The target was the plasmid maintenance system killer protein from Pseudomonadota.

Target sequence: MIISFRHAGLQAFFETGSKARIRPDHAARLRRILGVLDGASSIEQVRIPGYDLHKLGGNLAEFWSVKVNGNWRVIFRFDAGEVELVDYLDYH

Starting antibody Fv, numbered sequentially along each chain: VH: QVQLVQSGAEVKKPGASVKVSCKGSGYTFTDFDMHWVRQAPGQRLEWIGEINPMKRYARYNQKFKGRVTLTVDISASTAYMELSSLRSEDTAVYYCARDGEDSNSPYIWGQGTLVTVSS VL: DVVMTQSPLSLPVTPGEPASISCRSSQSLVSSYGYTNLNWYLQKPGQSPQLLIYGASSRASGVPDRFSGSGSGTDFTLKISRVEAEDVGVYYCMQNLNDKYTFGQGTKVEIK

Computed backbone of the complex, before any changes:
């Protein structure tokens, strides 16, 4: 269950369907990713082909990453069935 | 194959309401927004609104706010558009259209439903 | 509200020749992420519209490569490198910035 966001545009997309503050060409992919995250009770439920799920290091050591498209990622913290601090960013 | 099939043509009098259905098949109905677009005879395409089937959020063109209601029946994979207080200028072909995978815009279109409003 | 203006409104064409349709918006269609919120549709006679181009320049699936889109900001062009008989119909540009969807007037393309 998603309980918080770092990215306000992604939060608005999740809560209201507004695409104004996300890349519109990512909308279908983001909808699927957020649906999986919101329904996940374990991190293994997010290990889906094409998602490239992996744990981050360094300052983001508590975070997981999934692939949106190109260099774009959704990152999040996962703890006891709760998904928090969901962010959406371009890694280059 | 992805397909949208709309209900048949309607003839209505001014002041009545019409409800057009749009049944989706060949895809997961809740994965994509559904748009509604109309075209009066000889006129441009005009966006009416969109609905998210999972969250049931609807957005409307301000021109139609207060007269149009978008709904879904997820178990039937069907979207509905209801337009009330019909006028003769509401005579048009009404389309449903599913979002594109990569385009965030109307991509897979229904066949259209002619709604004729005449006294 | 964003106003979409197409030119020409009528475009007679000869098969085998190139064709070009212009679309202008009253404000920039570029979002903060650099995505350009401009699409092109073709409505063939008696048919539902079909998406040709999204994001100003990306071809939709199954659209022949003789169709190309270009432009940025407020001025956009659809080009057909060699017109074919099946390309007749009405072409619409559409903007989708900020959860709003606005079509241009249409350009009727027909064989002369």

Nothing here was measured: the structures and the effects on binding were all computed.

## Mutant 1: light N37Y

The swap N37Y, in light CDR1, gave a poorer predicted binder than the starting design, which remained the template. Light Asn37 had only grazed target Pro24, and with tyrosine there the complex could not be modelled reliably. So slight a contact hardly explained the loss, though the ring may have lacked room.

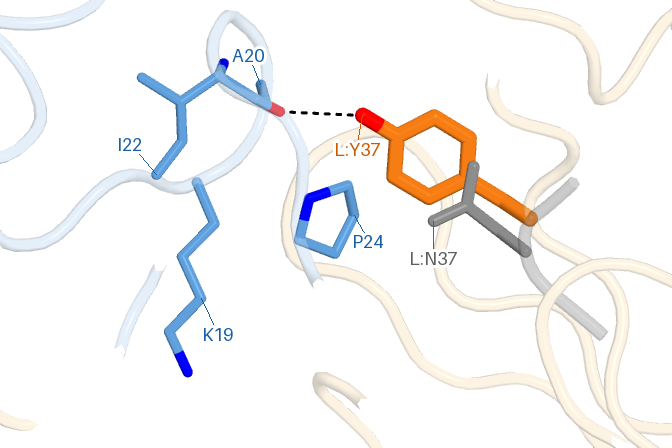
Light N37Y, with the old side chain in gray, the new one in orange, and target Lys19, Ala20, Ile22 and Pro24 in blue. The close-ups each come from a single predicted structure, whose polar contacts are dashed; the text counts only contacts that most of the models share.

## Mutant 2: heavy E101Y

Predicted affinity was lower with E101Y in heavy CDR3. Heavy Glu101 had formed a salt bridge with Arg32, on a target helix. The mutant yielded no trustworthy pose, but a neutral tyrosine could not have replaced that charge pairing, which was the likely cost.

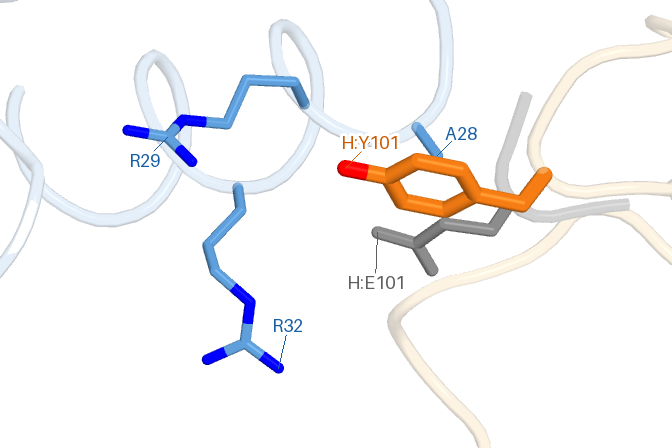
Heavy E101Y beside target Ala28, Arg29 and Arg32.

## Mutant 3: heavy Y57K

Y57K, in heavy CDR2, made a poorer predicted binder. Heavy Tyr57 had rested against target Glu15 and Thr16 and hydrogen-bonded to the Glu15 backbone. Where the lysine sat was uncertain; a flexible, charged chain was presumably a poor substitute for a flat ring on this patch.

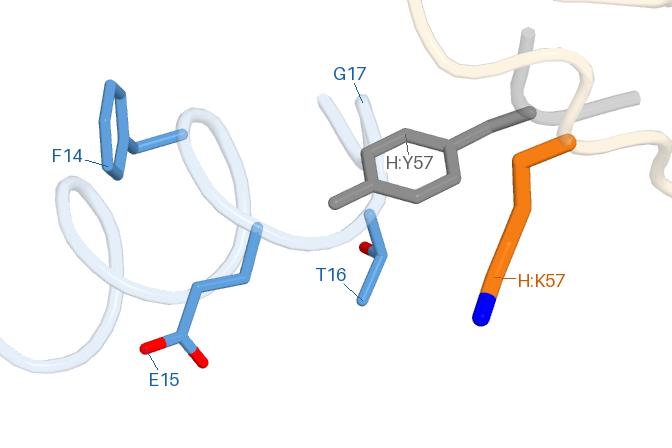
Heavy Y57K with target Phe14, Glu15, Thr16 and Gly17.

## Mutant 4: light N98L

In light CDR3, N98L lowered predicted affinity. Light Asn98 had brushed target Ala20, whereas leucine found no lasting contact. Elsewhere, heavy Arg59 let go of target Thr16 and Ser18. That loss may have outweighed a new salt bridge from heavy Asp31 to target Arg32 and new packing of light Tyr33 against target Arg21.

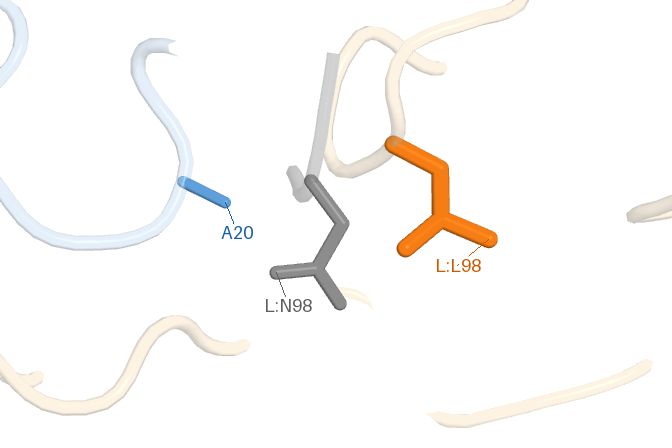
Light N98L near target Ala20.

## Mutant 5: light Y33R

The light CDR1 swap Y33R produced a far poorer predicted binder. Light Tyr33 had nestled against target Ile22, Arg23 and Trp72, and no dependable pose emerged without it. Arginine probably both gave up the aromatic packing and brought a positive charge up to target Arg23.

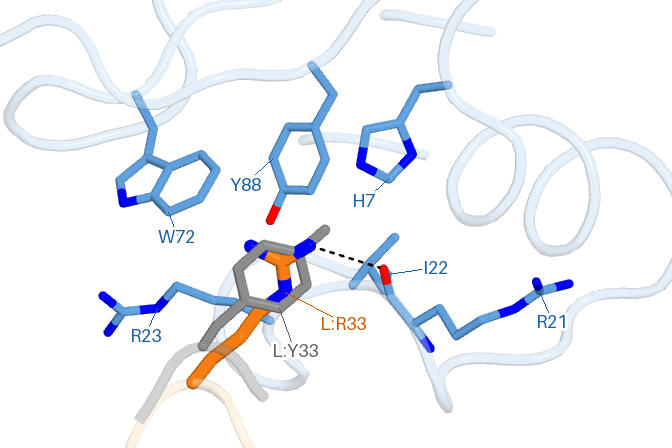
Light Y33R among target His7, Arg21, Ile22, Arg23, Trp72 and Tyr88.

## Mutant 6: heavy N52F

N52F, in heavy CDR2, made a better predicted binder and became the template. Heavy Asn52 had scarcely reached target Arg31, but phenylalanine lay against Thr16, Gly17 and Arg31. Glycine leaves its backbone open to a ring, and arginine offers a long flank, so better surface coverage was the likely benefit. Light Tyr33 also picked up target Arg21, while the heavy Asp31 backbone lost its hydrogen bond to target Arg31.

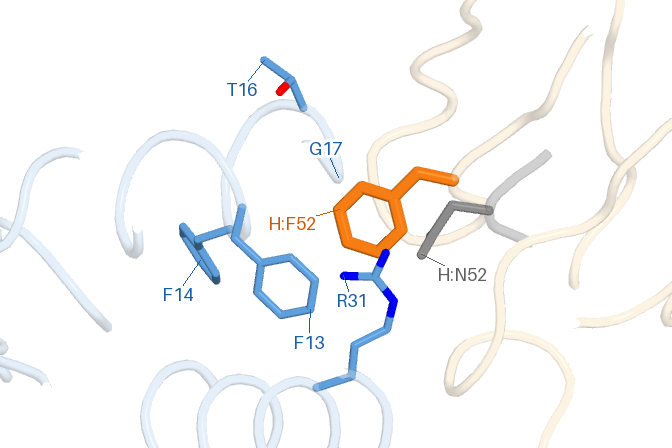
Heavy N52F with target Phe13, Phe14, Thr16, Gly17 and Arg31.

## Mutant 7: heavy S103A

Predicted affinity was essentially unchanged by S103A in heavy CDR3, and the template kept its serine. Heavy Ser103 had only skimmed target Pro24, and alanine made no persistent contact, so the hydroxyl seemed to contribute little.

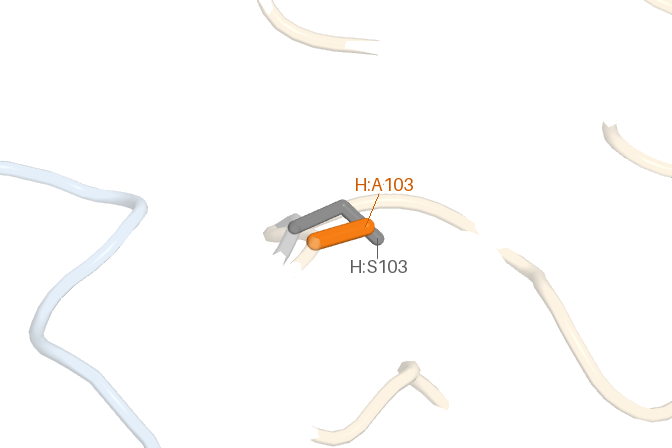
Heavy S103A, with no target residue near enough to draw.

## Mutant 8: heavy D31W

D31W, in heavy CDR1, left predicted affinity about level and was not kept. Heavy Asp31 had made glancing contact with target Ala28, Arg31 and Arg32, while tryptophan leaned on Arg32. The added packing may have merely offset the loss of a negative charge near those arginines.

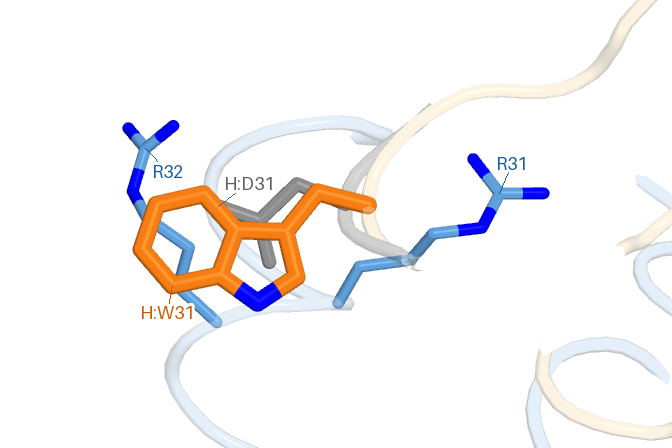
Heavy D31W beside target Arg31 and Arg32.

## Mutant 9: heavy F32K

With F32K in heavy CDR1, predicted affinity was higher, and the swap joined N52F in the template. The contacts did not explain this. Heavy Phe32 had packed against target Ala28, whereas lysine sat near target Arg32, where like charges should repel. The heavy Asp31 backbone regained its hydrogen bond to target Arg31, but heavy Lys55 came away from target Phe14.

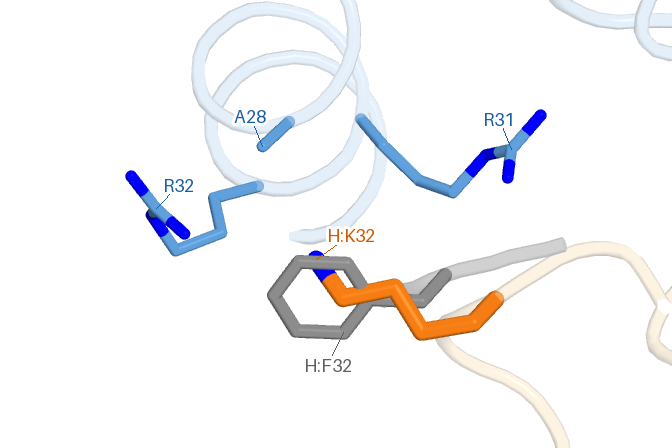
Heavy F32K with target Ala28, Arg31 and Arg32.

## Mutant 10: heavy N104S

The heavy CDR3 swap N104S gave a better predicted binder and was carried forward. Like the asparagine, heavy Ser104 sat against target Lys19 and Pro24, but it added a hydrogen bond to the Pro24 backbone. The shorter side chain plausibly put its hydroxyl at a good distance from that carbonyl. Heavy Glu50 also recovered the salt bridge to target Lys19 seen in the starting design, while the heavy Asp31 backbone again lost target Arg31.

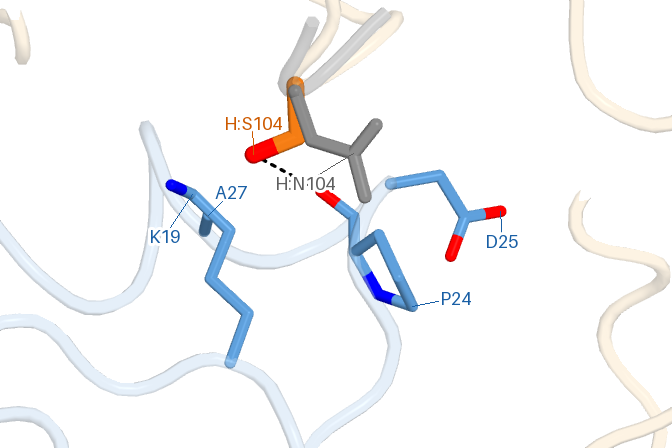
Heavy N104S near target Lys19, Pro24, Asp25 and Ala27.

## Mutant 11: heavy F52N

The reversion F52N, in heavy CDR2, lowered predicted affinity, so phenylalanine stayed. Its packing over target Thr16, Gly17 and Arg31 shrank to a faint touch on Arg31, and heavy Arg59 lost its hydrogen bond to the target Thr16 backbone. New hydrogen bonds from heavy Tyr57 and Ser104, to the target Glu15 backbone and Lys19 respectively, did not compensate. The ring apparently still mattered alongside F32K/N104S.

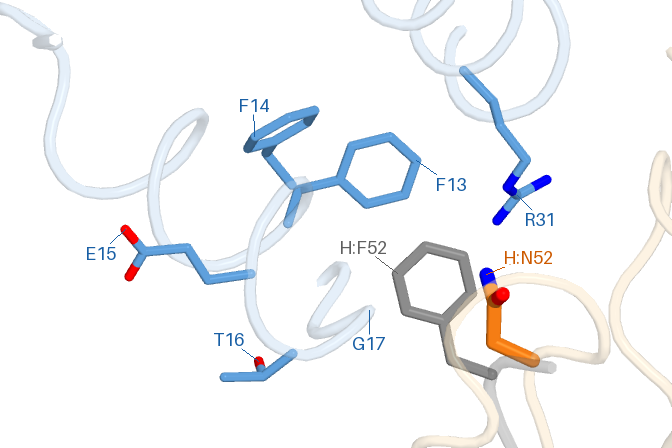
Heavy F52N with target Phe13 through Gly17 and Arg31.

## Mutant 12: light D99E

Predicted affinity was far lower with D99E in light CDR3. Light Asp99 had packed against target Ser18 and hydrogen-bonded to both that residue and the Lys19 backbone; glutamate kept only the bond to Ser18. The charge was the same, so the extra methylene probably spoiled a close fit.

The heavy chain's contacts shifted too. Its Phe52 left target Thr16 and Gly17, and its Arg59 lost the target Thr16 backbone. Gains elsewhere, including a salt bridge from heavy Lys55 to target Asp38, did not make up the difference.

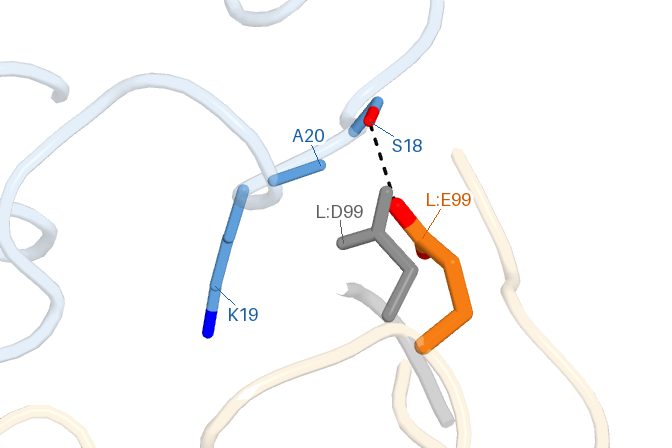
Light D99E beside target Ser18, Lys19 and Ala20.

## Mutant 13: light Y101F

Y101F, in light CDR3, was a poorer predicted binder. Light Tyr101 had only just reached target Lys19, and phenylalanine held no stable contact. Heavy Tyr57 gained hydrogen bonds to the target backbone at Phe14 and Glu15, but heavy Phe52 slipped off target Thr16 and Gly17, and heavy Arg59 lost its bond to the Thr16 backbone. The missing hydroxyl may have helped position the surrounding loops.

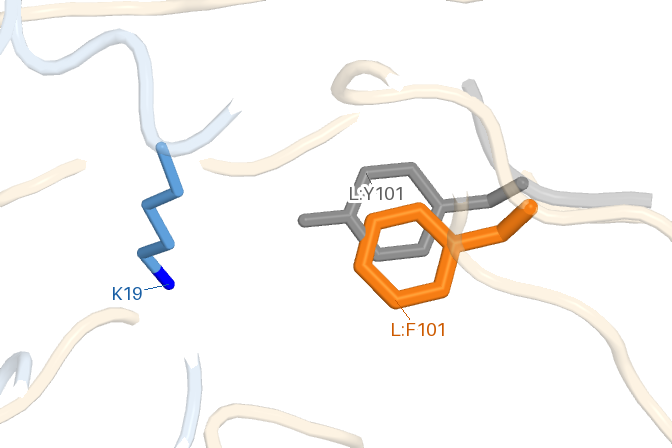
Light Y101F near target Lys19.

## Mutant 14: heavy Y57H

Y57H, in heavy CDR2, made no appreciable difference to predicted affinity, and tyrosine stayed. In this template heavy Tyr57 simply rested on target Thr16, and histidine did likewise. Taken with the lysine result in the starting design, this suggested that a flat ring counted for more than the hydroxyl.

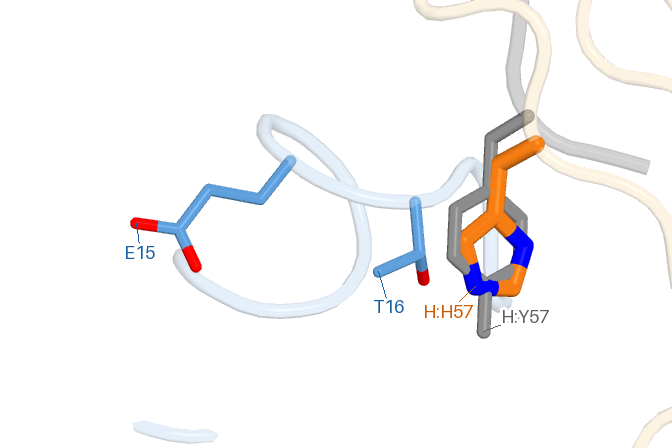
Heavy Y57H with target Glu15 and Thr16.

## Mutant 15: light Y101W

The light CDR3 swap Y101W gave a much poorer predicted binder. Tryptophan lost the tyrosine's marginal contact with target Lys19 and settled on nothing else. Heavy Arg59 and Ser104 also lost their hydrogen bonds to the target backbone at Thr16 and Pro24. Since this position usually lies where the heavy and light chains meet, the larger ring may have displaced neighbouring loops.

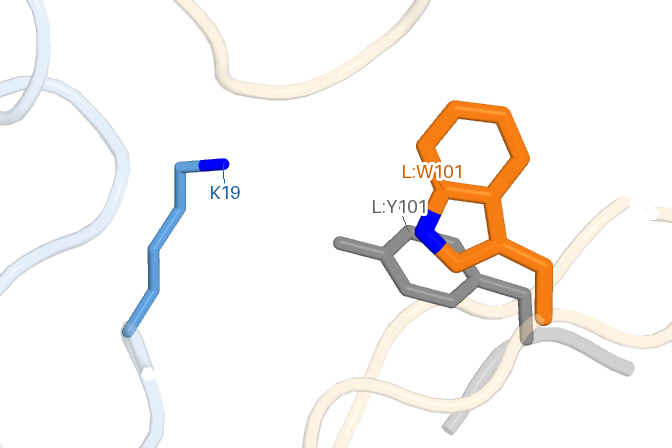
Light Y101W beside target Lys19.

## Mutant 16: heavy R59Y

In heavy CDR2, R59Y lowered predicted affinity. Tyrosine preserved the arginine's hydrogen bonding to target Thr16, backbone included, but not its packing against target Ser18. Heavy Lys32 meanwhile gained contact with target Ala28. The arginine's reach to Ser18, or perhaps its charge, seemed to matter beyond hydrogen bonding alone.

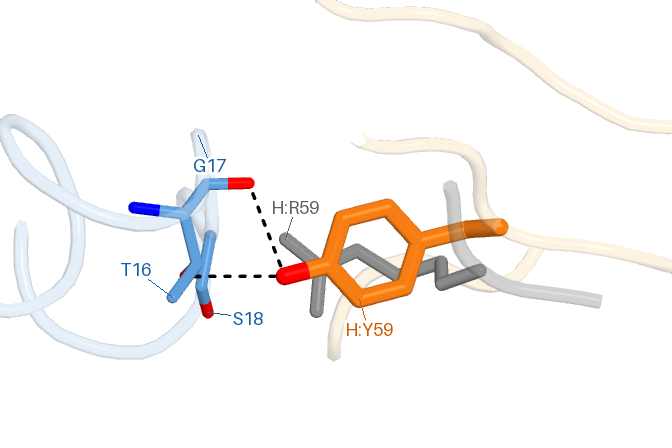
Heavy R59Y with target Thr16, Gly17 and Ser18.

## Mutant 17: heavy F52S

Predicted affinity was lower with F52S in heavy CDR2. Serine only grazed target Thr16 and Gly17, where phenylalanine had covered both along with Arg31. Heavy Arg59 moved its packing from target Ser18 to Gly17, and new contacts by heavy Asp31 and light Asp99 did not recover the loss. Like asparagine, serine was probably too small and polar to cover this patch.

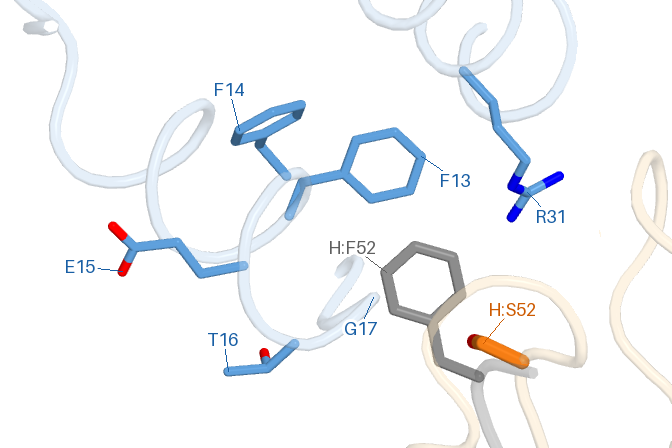
Heavy F52S with target Phe13 through Gly17 and Arg31.

## The resulting design

The best design was heavy F32K/N52F/N104S with the light chain unchanged. It was a far better predicted binder than the starting design, and its interface was modelled with confidence.

Final sequence: VH: QVQLVQSGAEVKKPGASVKVSCKGSGYTFTDKDMHWVRQAPGQRLEWIGEIFPMKRYARYNQKFKGRVTLTVDISASTAYMELSSLRSEDTAVYYCARDGEDSSSPYIWGQGTLVTVSS VL: DVVMTQSPLSLPVTPGEPASISCRSSQSLVSSYGYTNLNWYLQKPGQSPQLLIYGASSRASGVPDRFSGSGSGTDFTLKISRVEAEDVGVYYCMQNLNDKYTFGQGTKVEIK

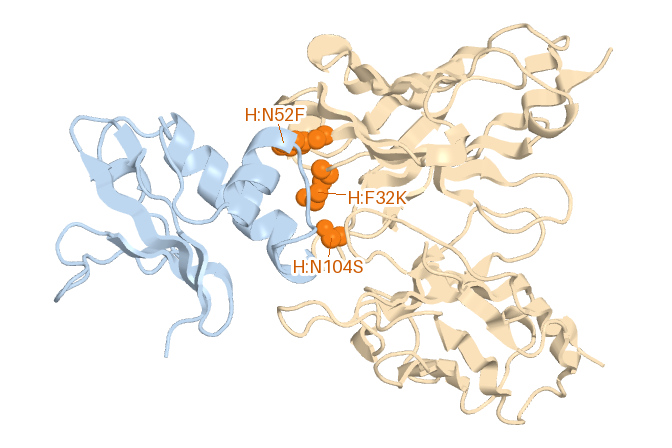
The whole final complex, with the target in pale blue, the antibody in pale orange, and the side chains of heavy F32K/N52F/N104S as orange spheres.

## What the predictions favored

The favored design met the target's basic residues with acids, all from the heavy chain. Asp33, Glu50 and Asp99 surrounded target Lys19, Asp33 also reached target Arg31, and Glu101 paired with target Arg32. Of these, only Glu101 was tested. Heavy Lys32 was preferred to phenylalanine despite its charge, an unexplained result that offered no general rule.

Rings were favored at heavy 52, over target Thr16, Gly17 and Arg31, and at heavy 57, where tyrosine and histidine served about equally. Light Tyr33 finally lay against target Arg21, Arg23 and Trp72 and hydrogen-bonded to His7 and the Arg21 backbone. Light Tyr35, untested, covered target Pro24 and Asp25.

Along the target stretch from Thr16 to Pro24, the predictions favored polar side chains of a particular reach: a long arginine at heavy 59, a short aspartate at light 99 and a small serine at heavy 104.

The swaps most worth avoiding, by predicted affinity, were arginine at light 33, glutamate at light 99 and tryptophan at light 101. Small polar residues at heavy 52 and lysine at heavy 57 were also disfavored. Even light Asn37, Asn98 and Tyr101, which hardly touched the target, were preferred to every replacement tried, so sparse contact did not mean a position was free to change.